Engineer: The target is a response regulatory domain-containing protein from the PVC group.

Target sequence: MNEKILIIDDDIDVIEATKVVLGTKGYQVFSAVNKQEGFERVEGVVPDLIIMDVMMERMNDGIDLTRKLKQDSRYQRIPILMLTAVGQVTGFKFHVGEDDNFWLPVDDYCTKPLSLEVLLSKVEKLLHSAGKK

Starting antibody Fv, numbered sequentially along each chain: VH: DVQLQESGPSLVKPSQTLSLTCSVTGDPRLVDYLSWIRKFPGNRLEYMGYVDYSGKTNYNPSLKSRISITRDTSKNQYYLDLNSVTTEDTATYYCANLPGFYWGQGTLVTVSA VL: DIVLTQSPATLSVTPGNSVSLSCRASQSVKDYLHWYQQKSHESPRLLIKAASYRASGIPSRFSGSGSGTDFTLSINSVETEDFGMYFCQQSYDFPLTFGGGTKLEIK

Modelled complex:
């Protein structure tokens, strides 16, 4: 099965590097460069996994889109892998509001600068877990 | 754990450049965006700008061409330069992560003839 | 720039009583609004992030509420160590902005 992955990131270099790595593993990769296009692509593609950057046109665009998707019964089960610039102590990611983390509902994260090995490993893990649901 | 500490001169003459250093100790990966914030006499806080892990900057338009924020990754240090200062730039200067969850201790800079 | 208006400017309270501090934004900041305490000669200390989430180590007598444009910091049963300045700050859009502050002082 050719899983569909959507990357939502305003950094063209990140998009292209990610497409190359995931494409060589047989994934079908789609992209969007901002929050509005990102949501439209989710609707049109209904991806199996979303790779989501935090800061795009606005500081919180990735968080806002993640919250919107996780509150939508059509898309709430799509795993989201957040790309962050080391967010363990920023409080917007998983330190806000305790461990239950309703404020920041991501499934996993990767830190920047991006390790493509780590990215691929986390994508495979999340797709495996979603398949068992 | 990460700690932030500001250093630099406490007195700068008008028209000169104010230059400050923020030293980061502990895990430098915990400071992905380094911001400068200042508090004026009278307790008004102003966000000045940030530099990210890649050296990209974002500056408050109110400071426009006067401000420069840079970094030296080999030293885990971040720098603020504010050009052409006036007495209205007298403030306590803080470095902090974005959006301001961890702050340095602050350093008072007085701009006076 | 998004303007944050804090009221009152000064709030006098007897320890043991409860208080509420107001922060109003000139436009919606959703829940990207944070509260800080600053005592004399100290750096700001984060109290509440994202409108209602207490920061690590903050006593439960502090709570935040609101979204959009209207936000409240509540301190239940004020203690003597609570006196000082309180600031709200938005991280919804650049440049980040702070409120003018509320001074909490002993009555």

Analyst: All structures and binding changes here are computed predictions, not measurements.

Engineer: What does light-chain Y92N do?

Analyst: Predicted binding is improved, and the mutation is kept. In CDR-L3, the old tyrosine and the smaller asparagine both only graze the target's Asn60, so the contacts don't explain the gain.

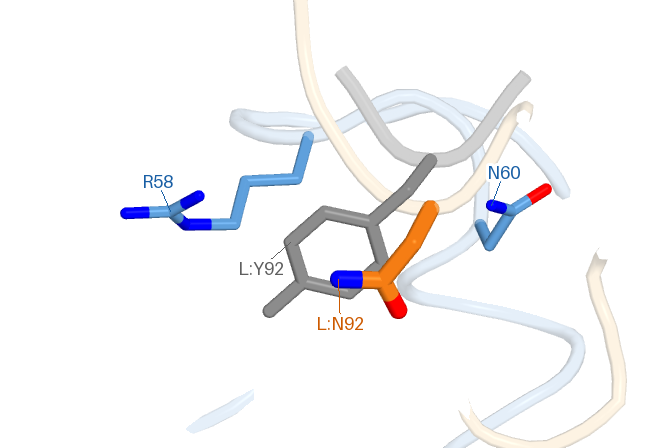
Light-chain Y92N near target Arg58 and Asn60, with the old side chain gray, the new one orange and target residues blue. Dashes in these pictures mark polar contacts in a single prediction; the discussion ignores those that don't recur across predictions.

Engineer: What about heavy-chain Y50K/Y53E with light-chain S91G?

Analyst: Predicted binding is greatly reduced against the best design so far. Heavy-chain Lys50 brushes target Met55 as tyrosine did, but Glu53 gives up the ring's packing on target Lys112 without forming a salt bridge. Light-chain Gly91 keeps the backbone hydrogen bond to target Asn60, yet both it and Phe94 lose target Met59. Lost packing is a plausible cause, though no one mutation can be blamed.

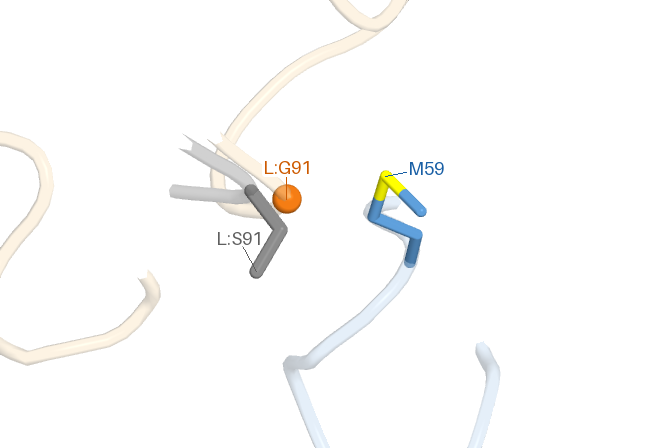
Light-chain S91G beside target Met59.

Engineer: And heavy-chain P99Y, in CDR-H3?

Analyst: It leaves predicted binding essentially unchanged and isn't kept. Tyrosine adds target Gly87 to proline's contact with Gln88. However, heavy-chain Phe101 loses target Phe92, light-chain Phe94 loses target Met59, and other contacts shift, so gains and losses may cancel.

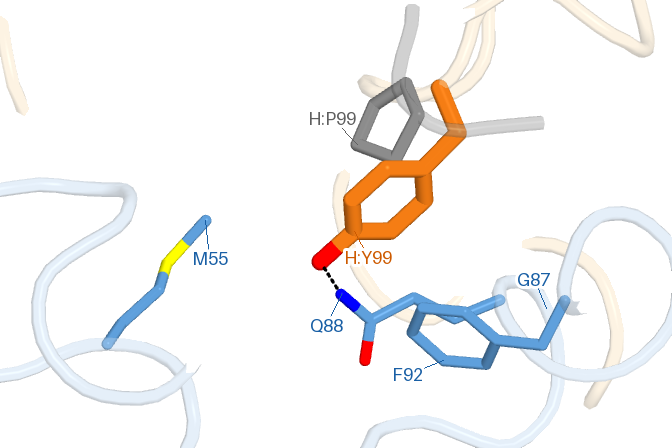
Heavy-chain P99Y with target Met55, Gly87, Gln88 and Phe92.

Engineer: How does heavy-chain R29L/D32M with light-chain Y32N fare?

Analyst: Predicted binding is sharply reduced. With no reliable pose for this mutant, only the old contacts are known. Heavy-chain Arg29 skimmed target Val86, and Asp32 rested on target Ala85. Light-chain Tyr32 lay against target Asn60, Ile63, Asp64 and Trp103 and hydrogen-bonded to Asp64. Losing that well-connected ring is my main suspect, but it isn't tested alone.

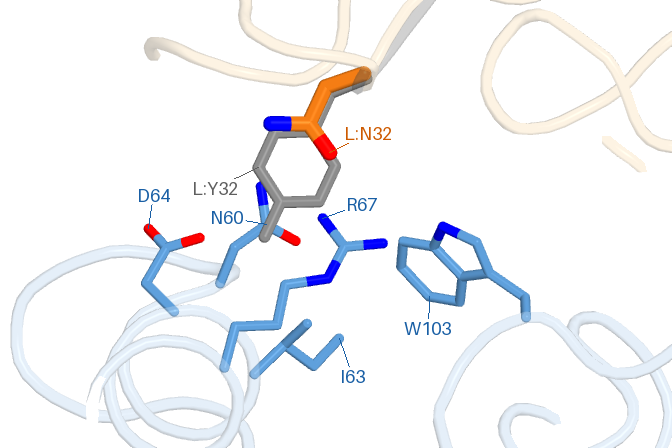
Light-chain Y32N, laid onto the earlier design's pose, with target Asn60, Ile63, Asp64, Arg67 and Trp103.

Engineer: What happens with heavy-chain Y33F and light-chain Y32F/F94L?

Analyst: This mutant's predicted binding is reduced. Heavy-chain Phe33 still meets target Met55. Light-chain Phe32 keeps target Asn60 and Ile63 but loses Trp103 and Asp64, having no hydroxyl to donate to the carboxylate. Light-chain Leu94 drops away from target Met59. Either light-chain loss could matter.

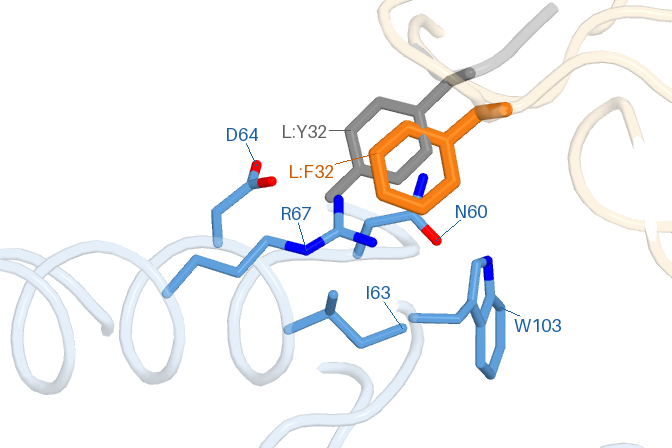
Light-chain Y32F among target Asn60, Ile63, Asp64, Arg67 and Trp103.

Engineer: How about heavy-chain L30A/P99Y with light-chain Y53L?

Analyst: Predicted binding is improved, and all three carry forward. Heavy-chain Tyr99 now reaches target Met59 and Gly87 as well as Gln88, to which it hydrogen-bonds. Heavy-chain Ala30 sheds only faint contacts. Light-chain Leu53 keeps target Trp103 and trades Phe102 for Phe92, a fitting nonpolar environment for leucine. Since P99Y alone was neutral, the gain seems to need one or both companions.

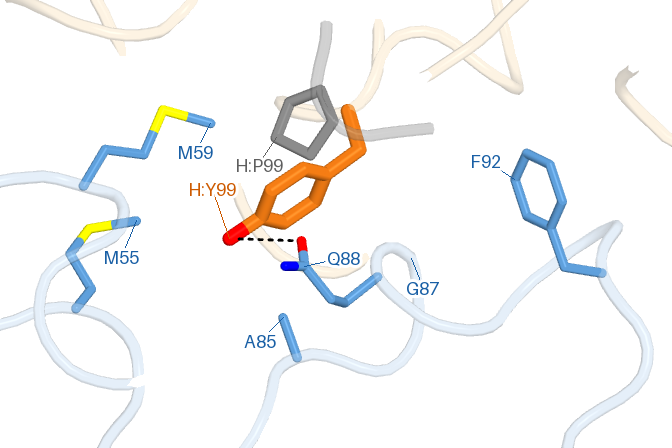
Heavy-chain P99Y with target Met55, Met59, Ala85, Gly87, Gln88 and Phe92.

Engineer: What does heavy-chain D32E do in CDR-H1?

Analyst: It reduces predicted binding. The longer glutamate stays on target Ala85 and forms a salt bridge with Lys112, but gives up aspartate's hydrogen bond to the target's Gly87 backbone. Heavy-chain Tyr99 also loses Gly87, and light-chain Tyr32 loses target Trp103. The new charge pair apparently doesn't repay the disturbed fit.

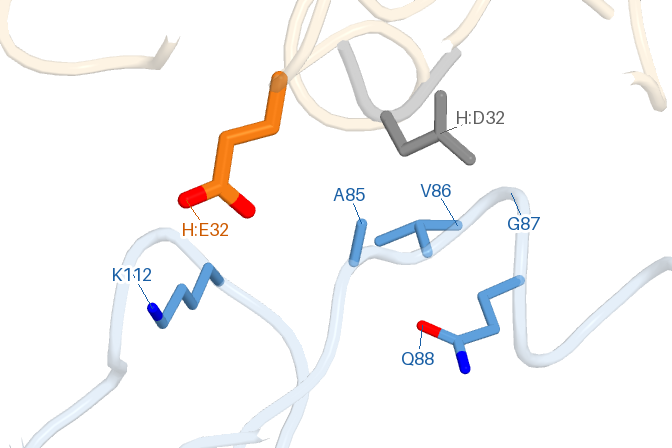
Heavy-chain D32E near target Ala85, Val86, Gly87, Gln88 and Lys112.

Engineer: And heavy-chain A30F/Y33W with light-chain K30H?

Analyst: Predicted binding is reduced by a wide margin. Heavy-chain Phe30 presses on target Val86, which alanine hardly reached, while Trp33 keeps target Met55 but loses Ala85. Light-chain His30, shorter and mostly neutral, forfeits lysine's salt bridge to target Asp64. The whole pose shifts, perhaps because the larger rings crowd the interface.

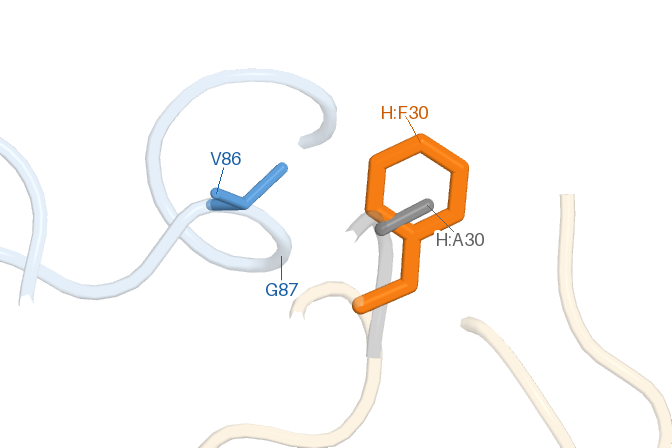
Heavy-chain A30F beside target Val86 and Gly87.

Engineer: What about heavy-chain Y99H?

Analyst: Predicted binding is reduced. Histidine touches target Gln88 and Phe92, but loses Met59, Gly87 and the hydrogen bond to Gln88. The smaller ring probably can't span the surface that tyrosine covers.

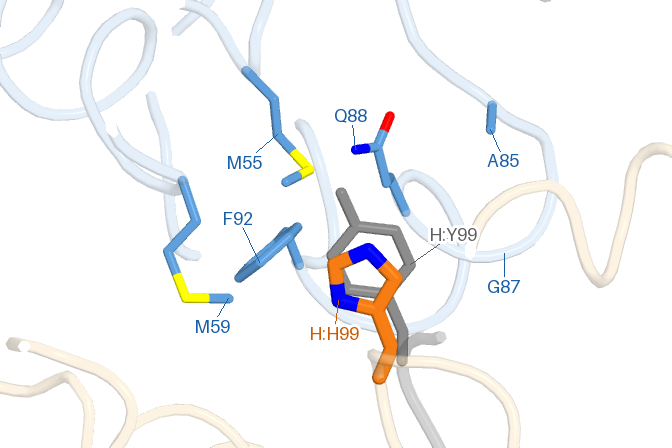
Heavy-chain Y99H with target Met55, Met59, Ala85, Gly87, Gln88 and Phe92.

Engineer: And the pair, heavy-chain Y99H/F101Y?

Analyst: Again, predicted binding is reduced relative to the best design so far. Tyr101 keeps phenylalanine's packing on target Thr90 and Gly91 and adds a hydrogen bond to the Gly91 backbone. His99 holds only target Gln88, and the added bond doesn't appear to compensate.

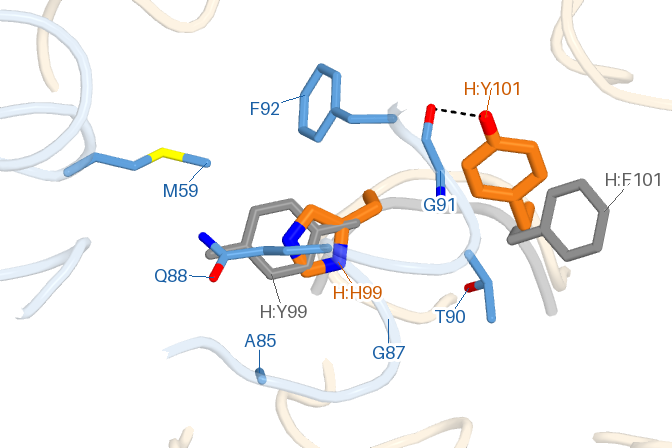
Heavy-chain Y99H/F101Y with target Met59, Ala85, Gly87, Gln88, Thr90, Gly91 and Phe92.

Engineer: How does light-chain S91N do?

Analyst: Predicted binding is about the same, so serine stays. Both residues sit against target Met59 and hydrogen-bond to Asn60 through the backbone. Glycine kept that bond too, so the side chain's job seems to be covering Met59.

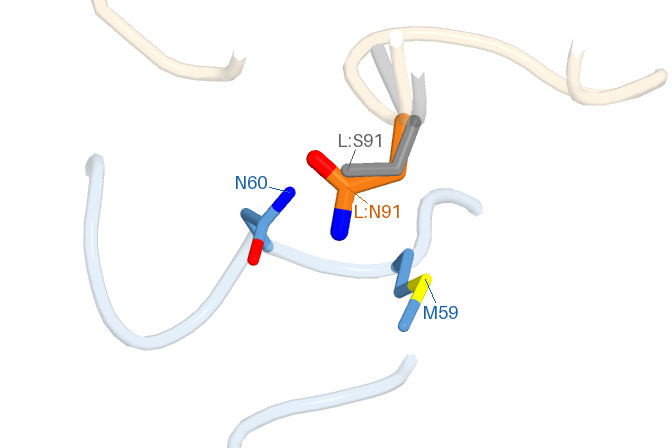
Light-chain S91N beside target Met59 and Asn60.

Engineer: What comes of heavy-chain Y50F with light-chain R54L?

Analyst: The pair improves predicted binding, and both are kept. In CDR-H2, Phe50 settles against target Met55, which tyrosine only brushed; a ring without a hydroxyl may suit that nonpolar side chain better. Light-chain Leu54 removes a charge near target Phe92 but only skims it and Gly91. Light-chain Phe94 also gains target Arg58. The credit can't be divided between the mutations.

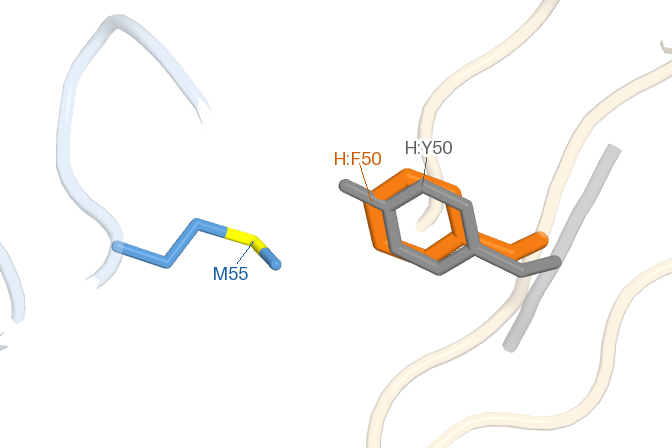
Heavy-chain Y50F beside target Met55.

Engineer: What about heavy-chain Y99P/F101D with light-chain K30S?

Analyst: Predicted binding is reduced. Heavy-chain Pro99 touches target Phe92 in place of Met59, Ala85, Gly87 and Gln88. Heavy-chain Asp101 leaves target Thr90 and Gly91, which offer it no positive charge. Light-chain Ser30 escapes the like charge of target Arg58 but loses the Asp64 salt bridge. Any of these losses could contribute.

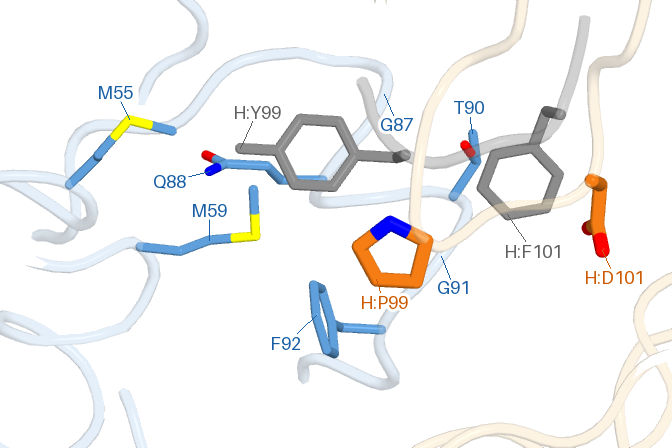
Heavy-chain Y99P/F101D with target Met55, Met59, Gly87, Gln88, Thr90, Gly91 and Phe92.

Engineer: And heavy-chain F101H?

Analyst: Predicted binding is effectively unchanged, and phenylalanine stays. Histidine keeps target Thr90 and trades Gly91 for Gly87, hydrogen-bonding to its backbone. This spot seems to accept a polar ring as well as a nonpolar one.

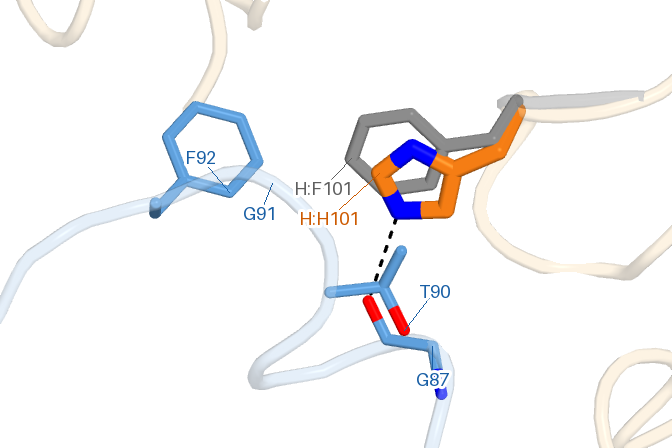
Heavy-chain F101H near target Gly87, Thr90, Gly91 and Phe92.

Engineer: How does heavy-chain Y53P with light-chain Y32S fare?

Analyst: Predicted binding is heavily reduced. No dependable pose emerges, so new contacts are unknown. Heavy-chain Tyr53 lay along target Lys112, and proline could distort its loop. Serine is probably too short to replace light-chain Tyr32, which covered target Asn60, Ile63, Asp64 and Trp103 and hydrogen-bonded to Asp64 and Arg67. Every mutant replacing that tyrosine fares worse, though always alongside other mutations.

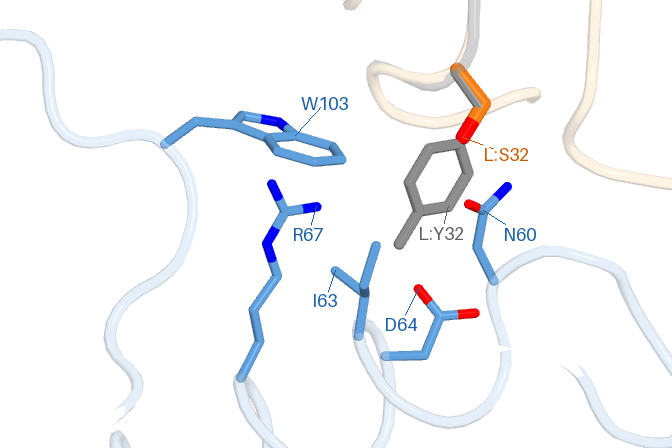
Light-chain Y32S, laid onto the earlier design's pose, with target Asn60, Ile63, Asp64, Arg67 and Trp103.

Engineer: What does heavy-chain Y99P do alone?

Analyst: It reduces predicted binding. Proline loses target Ala85 and Gly87 and only grazes Met59 and Gln88. Nearby, heavy-chain Leu98 loses target Met59, and Phe101 loses target Thr90. So tyrosine contributes in this background despite its neutral first showing, which suggests its value depends on its surroundings.

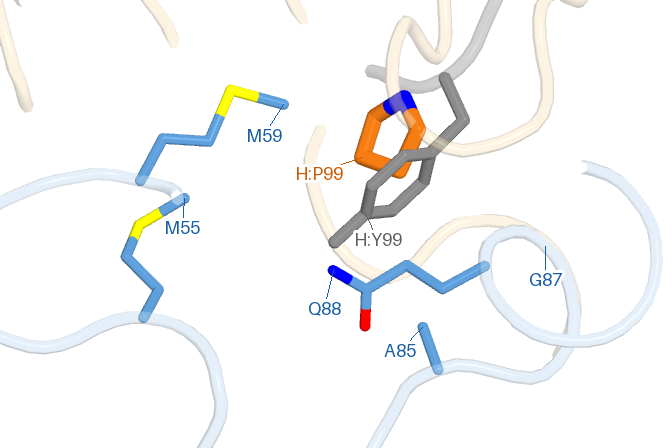
Heavy-chain Y99P with target Met55, Met59, Ala85, Gly87 and Gln88.

Engineer: Which design is best overall?

Analyst: The one with heavy-chain L30A/Y50F/P99Y and light-chain Y53L/R54L/Y92N. Its predicted binding is greatly improved over the start, and its interface is modelled with confidence.

Final sequence: VH: DVQLQESGPSLVKPSQTLSLTCSVTGDPRAVDYLSWIRKFPGNRLEYMGFVDYSGKTNYNPSLKSRISITRDTSKNQYYLDLNSVTTEDTATYYCANLYGFYWGQGTLVTVSA VL: DIVLTQSPATLSVTPGNSVSLSCRASQSVKDYLHWYQQKSHESPRLLIKAASLLASGIPSRFSGSGSGTDFTLSINSVETEDFGMYFCQQSNDFPLTFGGGTKLEIK

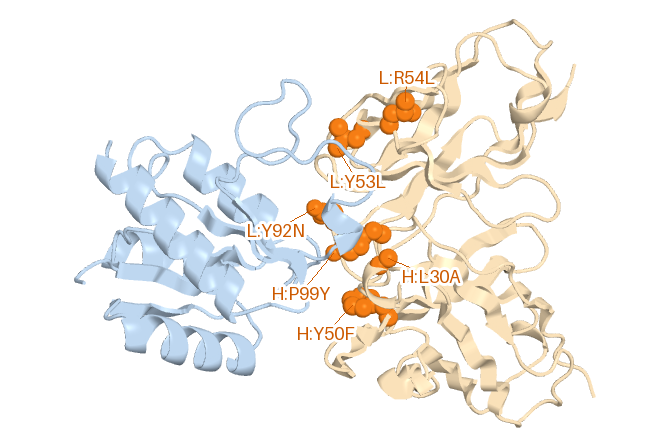
The final complex, with the target pale blue, the binder pale orange and side chains that differ from the start as orange spheres.

Engineer: What does this target want from a binder?

Analyst: The predictions favor covering its methionines and aromatic rings. Heavy-chain Tyr33 and Phe50 meet target Met55. Heavy-chain Leu98 and Tyr99 surround target Met59 together with light-chain Ser91, Phe94 and Leu96. Light-chain Leu53 links target Phe92 and Trp103.

They also favor tyrosines that span several target residues, at heavy-chain 99 and probably light-chain 32. Short aspartate suits heavy-chain 32, beside the target's Gly87 backbone. Salt bridges likely help too: light-chain Lys30, Asp31 and Asp93 pair with target Asp64, Arg67 and Arg58 respectively, and heavy-chain Lys56 with target Asp11. Heavy-chain 101 accepts phenylalanine or histidine, and light-chain 91 serine or asparagine.

The predictions argue against shrinking heavy-chain Tyr99 or lengthening heavy-chain Asp32 to gain a salt bridge. Less certainly, since the evidence comes from combined mutations, they argue against replacing light-chain Tyr32 or Lys30, replacing heavy-chain Tyr53, adding bulk to CDR-H1, or stripping packing from target Met59.